The target was holo-ACP synthase from an unclassified Symploca, possibly a single domain of the protein: MPISRALPNQILIGYDIQSIKELQSKSALLSSPNFFSEYERNYCLKKKEPTASFAGILCVKEAFIKAISGISGIPYFTFSDFEVRHSYNGRPKVLLKGHISQWCEARAIDIDVSISHSGGFAAATVLLYIKGNVCEKGKLCEE

The starting design was a minibinder of 63 residues: NDEELKRELTRLAREVVREEQGDNPDEDLVDAIAFLAFKDVKDGLARPNKELARYFYEELVGN

Modelled complex:
């Protein structure tokens, strides 16, 4: 007997916090073109405190990994497969590339992010909103 | 113990970099690998092993 049921909507959250001062000494990381894209680096270097901006982006990348860590079937991806962009009002967004982008699109996963800086720290939250009508194998569950 | 974990990850990172670069490893790269690995281990995303250090070597250097 086939069973068709709606899956509940699912919210997954990742969070990360990073000392800006601690990051300041990580020159091999800050200069890595494979970790920070040219867009991200150019954005950060234009800011009054570039290392604070780098720390915010690092937090987003780590928070994203934490948010997806419980999902089965995640394709292989690298830090070059996602890029933090900022809208004209400063709101951060994640631009996904490669297989992880296709995987998220197939599952109708929406991504939202927030970055904050205070007291010498950067912090970020990533929220994944997964519609309940999409099965793990990419099949839509019927109503 | 966080200090013991950082030392072990630094040792593993240096081992990986030495295998790739020879006897005078880039200590800035060693430090970056250990830093990223420590964050992952503390967050429960990975175990402190050589495979983790090699993963971050590849992420930072690119091949």

The site on the target combined a hydrophobic surface, formed by Leu23, Ala28, Leu29, Phe35 and Leu58, with polar and charged residues including Asp16, Gln18, Lys26, Glu62 and Lys66. The binder's second helix lay across this region, while its third helix reached the target loops carrying Ser32 to Phe35 and Tyr76 to Phe79. All structures and binding outcomes described here were computed rather than measured. In each round, replacements were made in the best design so far, termed the template.

Round 1 changed binder Asp28 to Ala and Glu58 to Arg, and the variant was predicted to bind more strongly than the starting design. Asp28 had formed a hydrogen bond to target Ser27, whereas the alanine only grazed target Ser27 and Ala28. Position 58 made no consistent contact before or after. The contacts did not explain the gain, and neither replacement could be credited alone. Both entered the template.

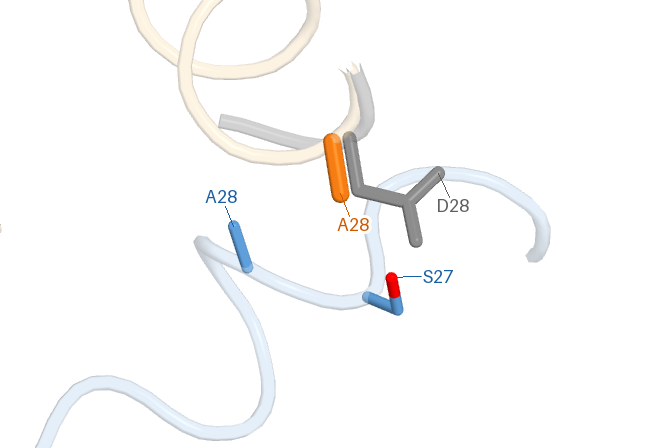
Binder Asp28 to Ala beside target Ser27 and Ala28, with the old side chain in gray, the new one in orange and target residues in blue. Throughout, dashed lines are the polar contacts of just the one model drawn; only those that persist from model to model count as bonds in the text.

Following the replacement of binder Leu60 with Gln in round 2, the design was expected to bind far less tightly. The leucine had rested against target Leu29 and Phe35, with a backbone hydrogen bond to Ser32. The variant could not be placed reliably on the target, probably because a polar amide was poorly suited to this hydrophobic patch.

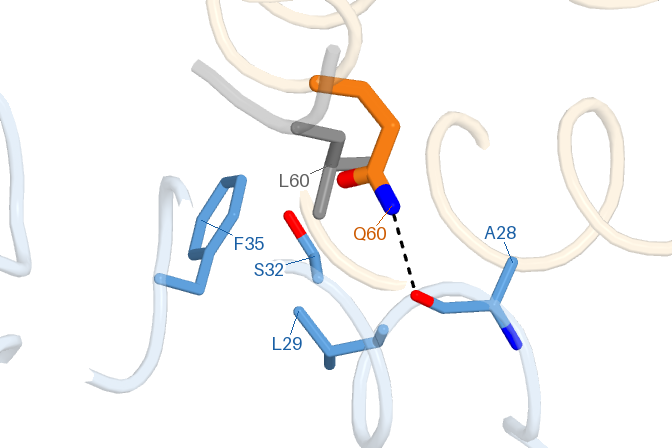
Binder Leu60 to Gln, with target Ala28, Leu29, Ser32 and Phe35.

When binder Leu36 to Ile was modeled in round 3, the complex was destabilized. Leucine had contacted both Leu29 and Phe35 of the target, but isoleucine reached only Leu29. Binder Phe35 also lost target Leu58, although binder Leu45 gained contact with target Lys66. Because isoleucine is similarly hydrophobic but branches closer to the backbone, shape appeared to matter here. Leu36 was retained.

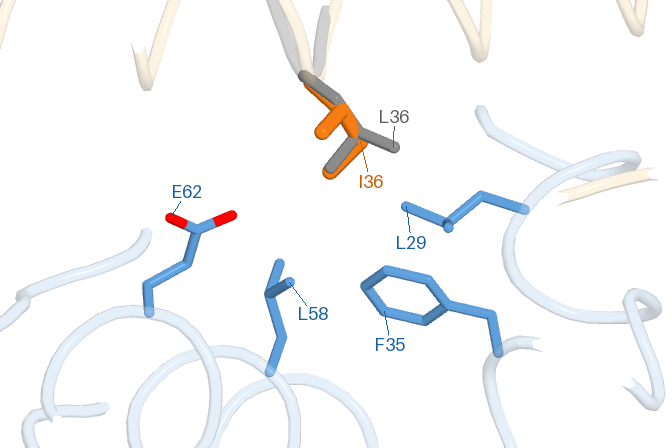
Binder Leu36 to Ile, with target Leu29, Phe35, Leu58 and Glu62.

In round 4, binder Leu29 to Asp was a loser for predicted binding, by a wide margin. The leucine had packed against target Ala28, which the aspartate scarcely reached, and binder Phe56 separated from target Phe79. A carboxylate is costly to shield from water and was presumably a poor neighbor for an alanine methyl group.

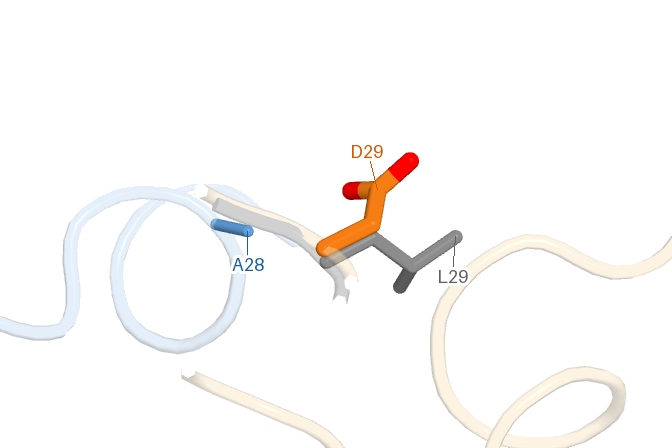
Binder Leu29 to Asp beside target Ala28.

Round 5 changed binder Phe35 to Lys, and the computed affinity came out far behind that of the template. The ring had lain among target Gln18, Glu22, Leu23, Lys26, Leu29 and Leu58, making the broadest contact of any binder residue. No dependable binding mode emerged with lysine, suggesting that a thin, charged chain could not substitute for a wide nonpolar face.

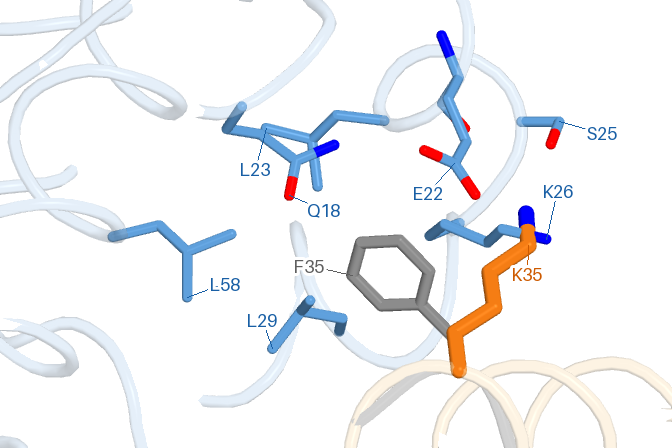
Binder Phe35 to Lys, superimposed on the template pose, with target Gln18, Glu22, Leu23, Lys26, Leu29 and Leu58.

The binder Phe56 to Tyr variant of round 6 appeared, in the prediction, to bind much less strongly. Both rings packed against target Phe79, so the contacts left the loss unexplained. The added hydroxyl may have been difficult to accommodate at the interface or within the binder itself.

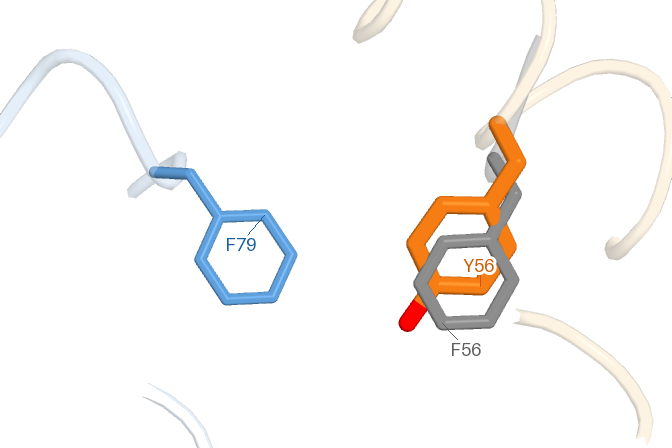
Binder Phe56 to Tyr beside target Phe79.

After binder Ala32 to Pro and Glu59 to Ala in round 7, far weaker binding was expected. Ala32 had sat against target Ala28 and Leu29. Glu59 had hydrogen-bonded to target Tyr76 and the backbone of Phe79, while also packing against the latter residue. The variant's position was uncertain. Proline could have distorted the second helix, and alanine lacks a hydrogen-bonding side chain, but the two effects were not separable.

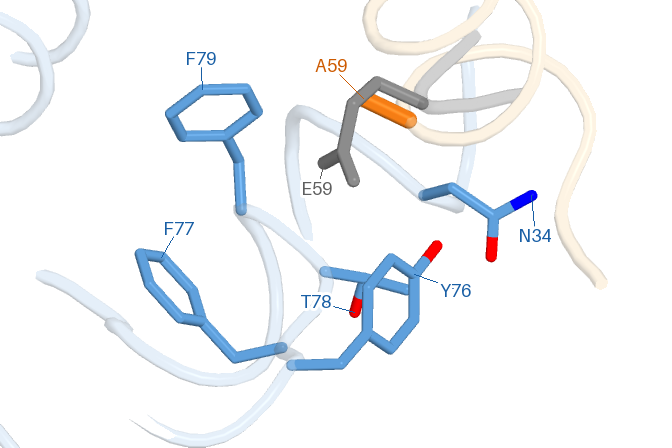
Binder Glu59 to Ala, with target Asn34 and Tyr76 to Phe79.

Modeling binder Lys39 to Leu in round 8 greatly destabilized the complex. The lysine had formed a salt bridge with target Asp16, donated a hydrogen bond to Gln18 and lain against Glu62. Leucine gave no well-defined complex, consistent with this acidic, polar part of the site favoring a long, positively charged side chain.

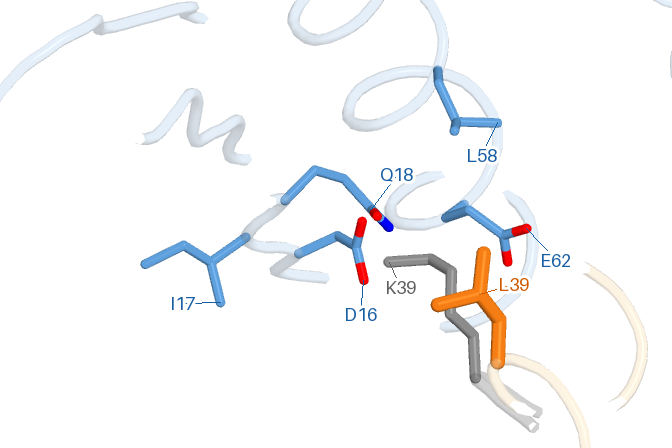
Binder Lys39 to Leu, with target Asp16, Ile17, Gln18, Leu58 and Glu62.

Round 9 combined binder Asp31 to His with Lys39 to His, and predicted affinity fell far below that of the template. The original residues had made salt bridges with target Lys26 and Asp16, respectively. Histidine, mostly uncharged at neutral pH, was unlikely to reproduce either pairing, although the model was too uncertain to show new contacts.

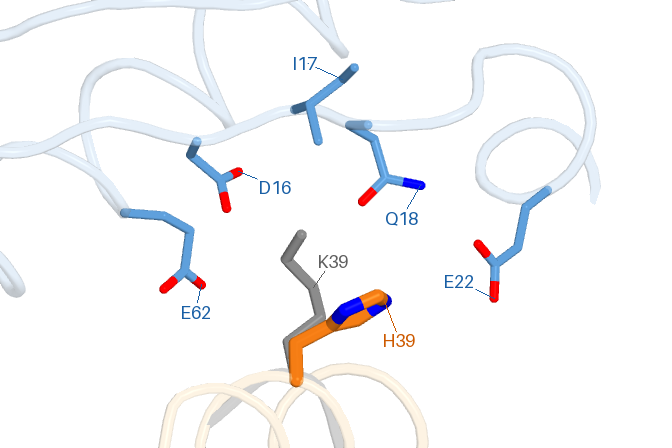
Binder Lys39 to His, superimposed on the template pose, with target Asp16, Gln18, Glu22 and Glu62.

In round 10, a variant carrying binder Asp31 to Gln and Phe35 to Thr was predicted to bind far less strongly. It lacked both the charge that had paired with target Lys26 and the ring that had covered target Leu23, Leu29 and Leu58, and it found no reliable placement. Loss of the ring was a plausible cause given round 5, but either replacement could have contributed.

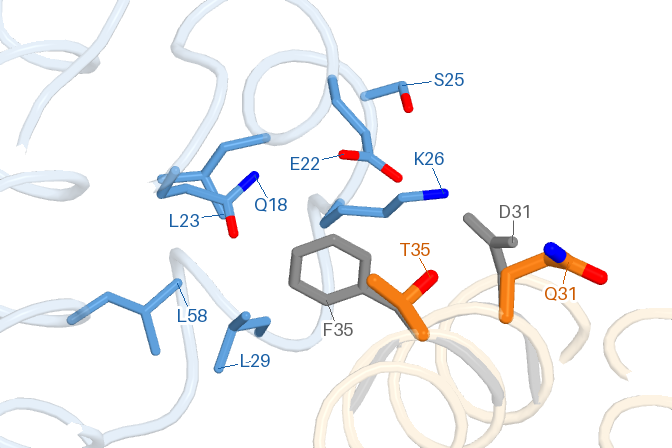
Binder Phe35 to Thr and Asp31 to Gln, superimposed on the template pose, with target Leu23, Lys26, Leu29 and Leu58.

Following binder Asp31 to Asn and Glu59 to Tyr in round 11, the design was expected to bind much less tightly. Its contacts could not be assigned with confidence. Asparagine kept the size of aspartate without the charge that attracted target Lys26, while tyrosine may have been too bulky for the target loop at Tyr76 to Phe79. Their individual costs remained unknown.

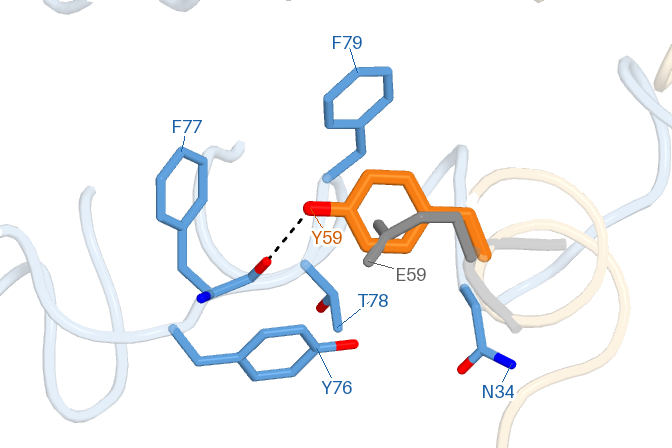
Binder Glu59 to Tyr, with target Asn34 and Tyr76 to Phe79.

When binder Glu59 to Gln was modeled in round 12, the complex was stabilized. Glutamine preserved the packing and backbone hydrogen bond at target Phe79, and in this model bonded to the backbone of target Phe77 in place of Tyr76. Binder Leu45 also met target Lys66. An amide can donate as well as accept hydrogen bonds, which probably matched the loop backbone better than a carboxylate did. Gln59 joined the template.

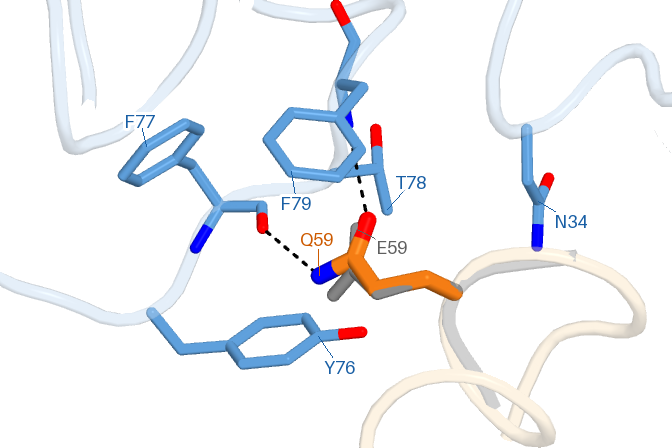
Binder Glu59 to Gln, with target Asn34 and Tyr76 to Phe79.

In round 13, binder Ala32 to Glu lost heavily on predicted binding. Alanine had fitted against target Ala28 and Leu29. Glutamate instead leaned on target Lys26 and Ala28 and hydrogen-bonded to the backbone from Ser27 to Leu29. The third helix gained contacts with target Ser32, Asn34 and Phe35, but binder Asp31, Phe35 and Phe56 lost their packing against target Lys26, Leu58 and Phe79, respectively. The larger side chain apparently shifted the interface at a cost that the new bonds did not repay.

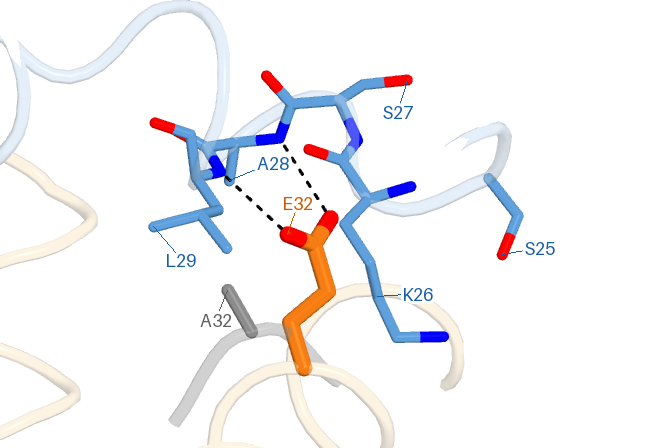
Binder Ala32 to Glu beside target Ser25 to Leu29.

Round 14 changed binder Leu29 to Phe, and the computed affinity came out behind. In this template the leucine only brushed target Ala28, whereas the phenylalanine packed against it. The added contact offered no explanation for the decline, and greater hydrophobic bulk seemed to bring no advantage here.

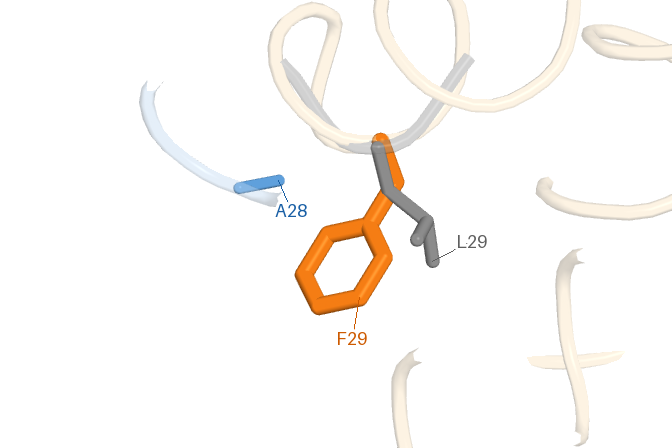
Binder Leu29 to Phe beside target Ala28.

The binder Leu36 to Gln variant of round 15 seemed, as modeled, to bind far less strongly. Glutamine still contacted target Leu29 and Phe35 and added a hydrogen bond to Glu62. The third helix picked up contacts at target Asn34 and Phe35, while binder Phe35, Leu45 and Phe56 parted from target Leu58, Lys66 and Phe79, respectively. Together with round 3, this suggested that position 36 needed both the shape and the nonpolar character of leucine.

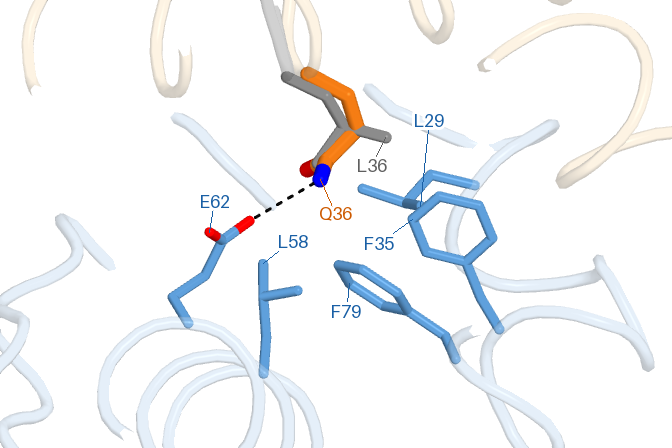
Binder Leu36 to Gln, with target Leu29, Phe35, Leu58, Glu62 and Phe79.

After binder Asp31 to Ile and Leu60 to Met in round 16, binding was predicted to be far weaker. No trustworthy arrangement of the complex was obtained. Isoleucine could not maintain the salt bridge to target Lys26, and the more flexible methionine may have fitted target Leu29 and Phe35 less well than leucine. Neither replacement was tested alone.

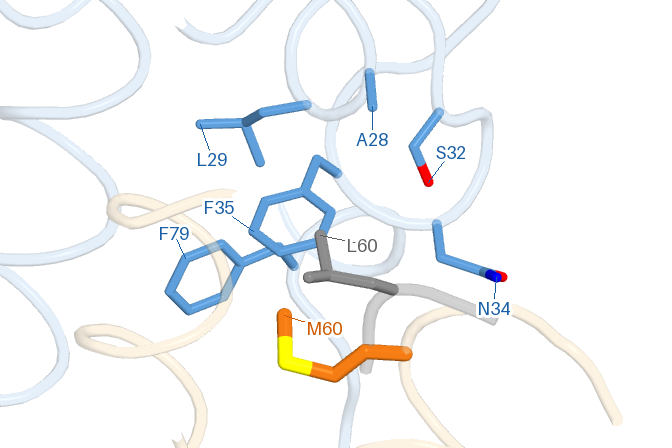
Binder Leu60 to Met, with target Leu29, Ser32, Asn34, Phe35 and Phe79.

When binder Asp40 to Arg was modeled in round 17, the complex became more stable. The aspartate had placed a negative charge close to target Glu62. Arginine formed a salt bridge with that residue and extended far enough to pack against target Ile65. Turning a repulsion into an attraction probably contributed to the gain, which came even though binder Phe56 lost contact with target Phe79. Arg40 was carried forward.

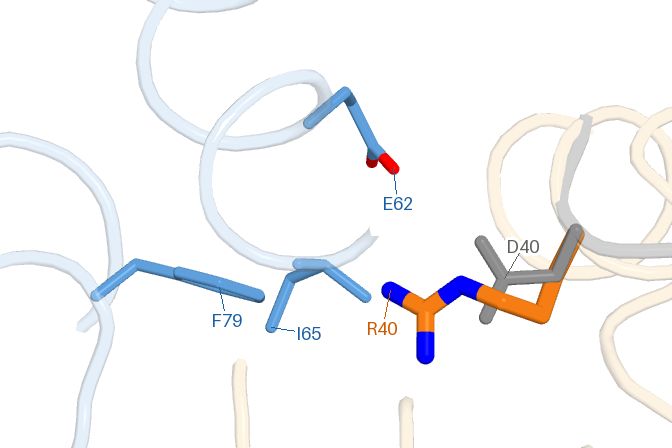
Binder Asp40 to Arg, with target Glu62, Ile65 and Phe79.

In round 18, binder Arg58 to Met was about neutral for predicted binding. Arginine had made only glancing contact with target Asn34 and Tyr76. Methionine hydrogen-bonded to Asn34 through its backbone, an interaction that needs no particular side chain. The position appeared to be peripheral, and the template kept Arg58.

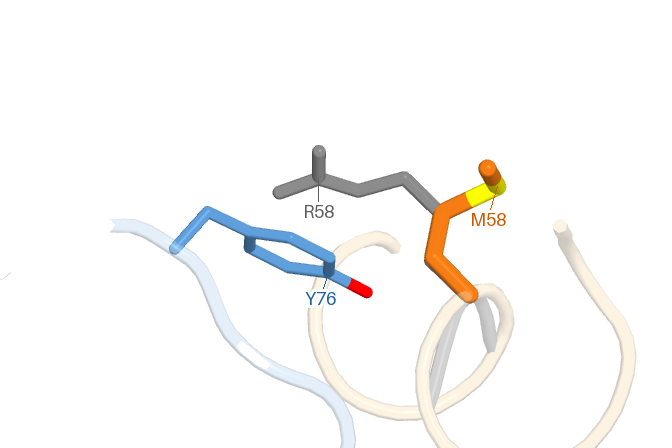
Binder Arg58 to Met beside target Tyr76.

Round 19 changed binder Val61 to Thr, and the computed affinity came out roughly even with the template. These similarly shaped residues both skimmed target Asn34, which probably left little to gain or lose from a hydroxyl. Binder Leu29 lost its packing against target Ala28 without evident cost. Val61 was retained.

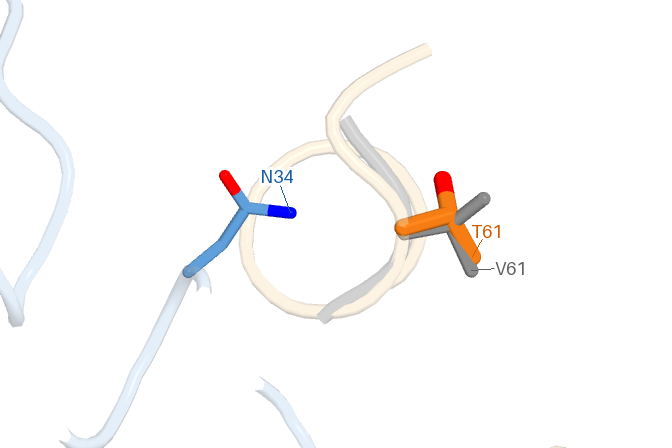
Binder Val61 to Thr beside target Asn34.

The best design overall was the template established in round 17: NDEELKRELTRLAREVVREEQGDNPDEALVDAIAFLAFKRVKDGLARPNKELARYFYRQLVGN

It carried Asp28 to Ala, Asp40 to Arg, Glu58 to Arg and Glu59 to Gln, and was predicted to bind far better than the starting design, with a confidently modeled interface. In its final model, binder Gln59 hydrogen-bonded to target Tyr76 as well as to the backbone of Phe77 and Phe79, and binder Tyr55 lay against target Tyr76.

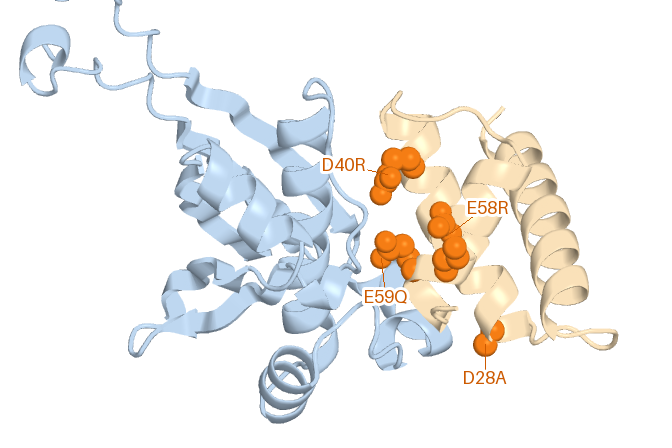
The final complex, with the target in pale blue, the binder in pale orange and side chains that differ from the start as orange spheres.

Taken together, the predictions favored a closely fitted hydrophobic center on the binder. This comprised a small Ala32 against target Ala28 and Leu29, an aromatic Phe35 over target Leu23, Leu29 and Leu58, and leucines at positions 36 and 60 against target Leu29 and Phe35. Binder Leu29 and Phe56 were also preferred to the alternatives tried, for less clear reasons.

Around that center, the models favored positive binder residues, Lys39 and Arg40, facing target Asp16 and Glu62, and an amide at position 59 to pair with the target loop backbone. Binder Asp31 and Asp43 formed salt bridges with target Lys26 and Lys66, but their individual value was unresolved: Asp31 was replaced only in combinations, and Asp43, which also lay near target Asp16 and Glu62, was never varied. Binder positions 58 and 61 tolerated methionine and threonine, respectively. The predictions argued against polar or charged replacements in the hydrophobic center, removal of the positive charge at position 39, and extra hydrogen bonds obtained at the expense of close packing.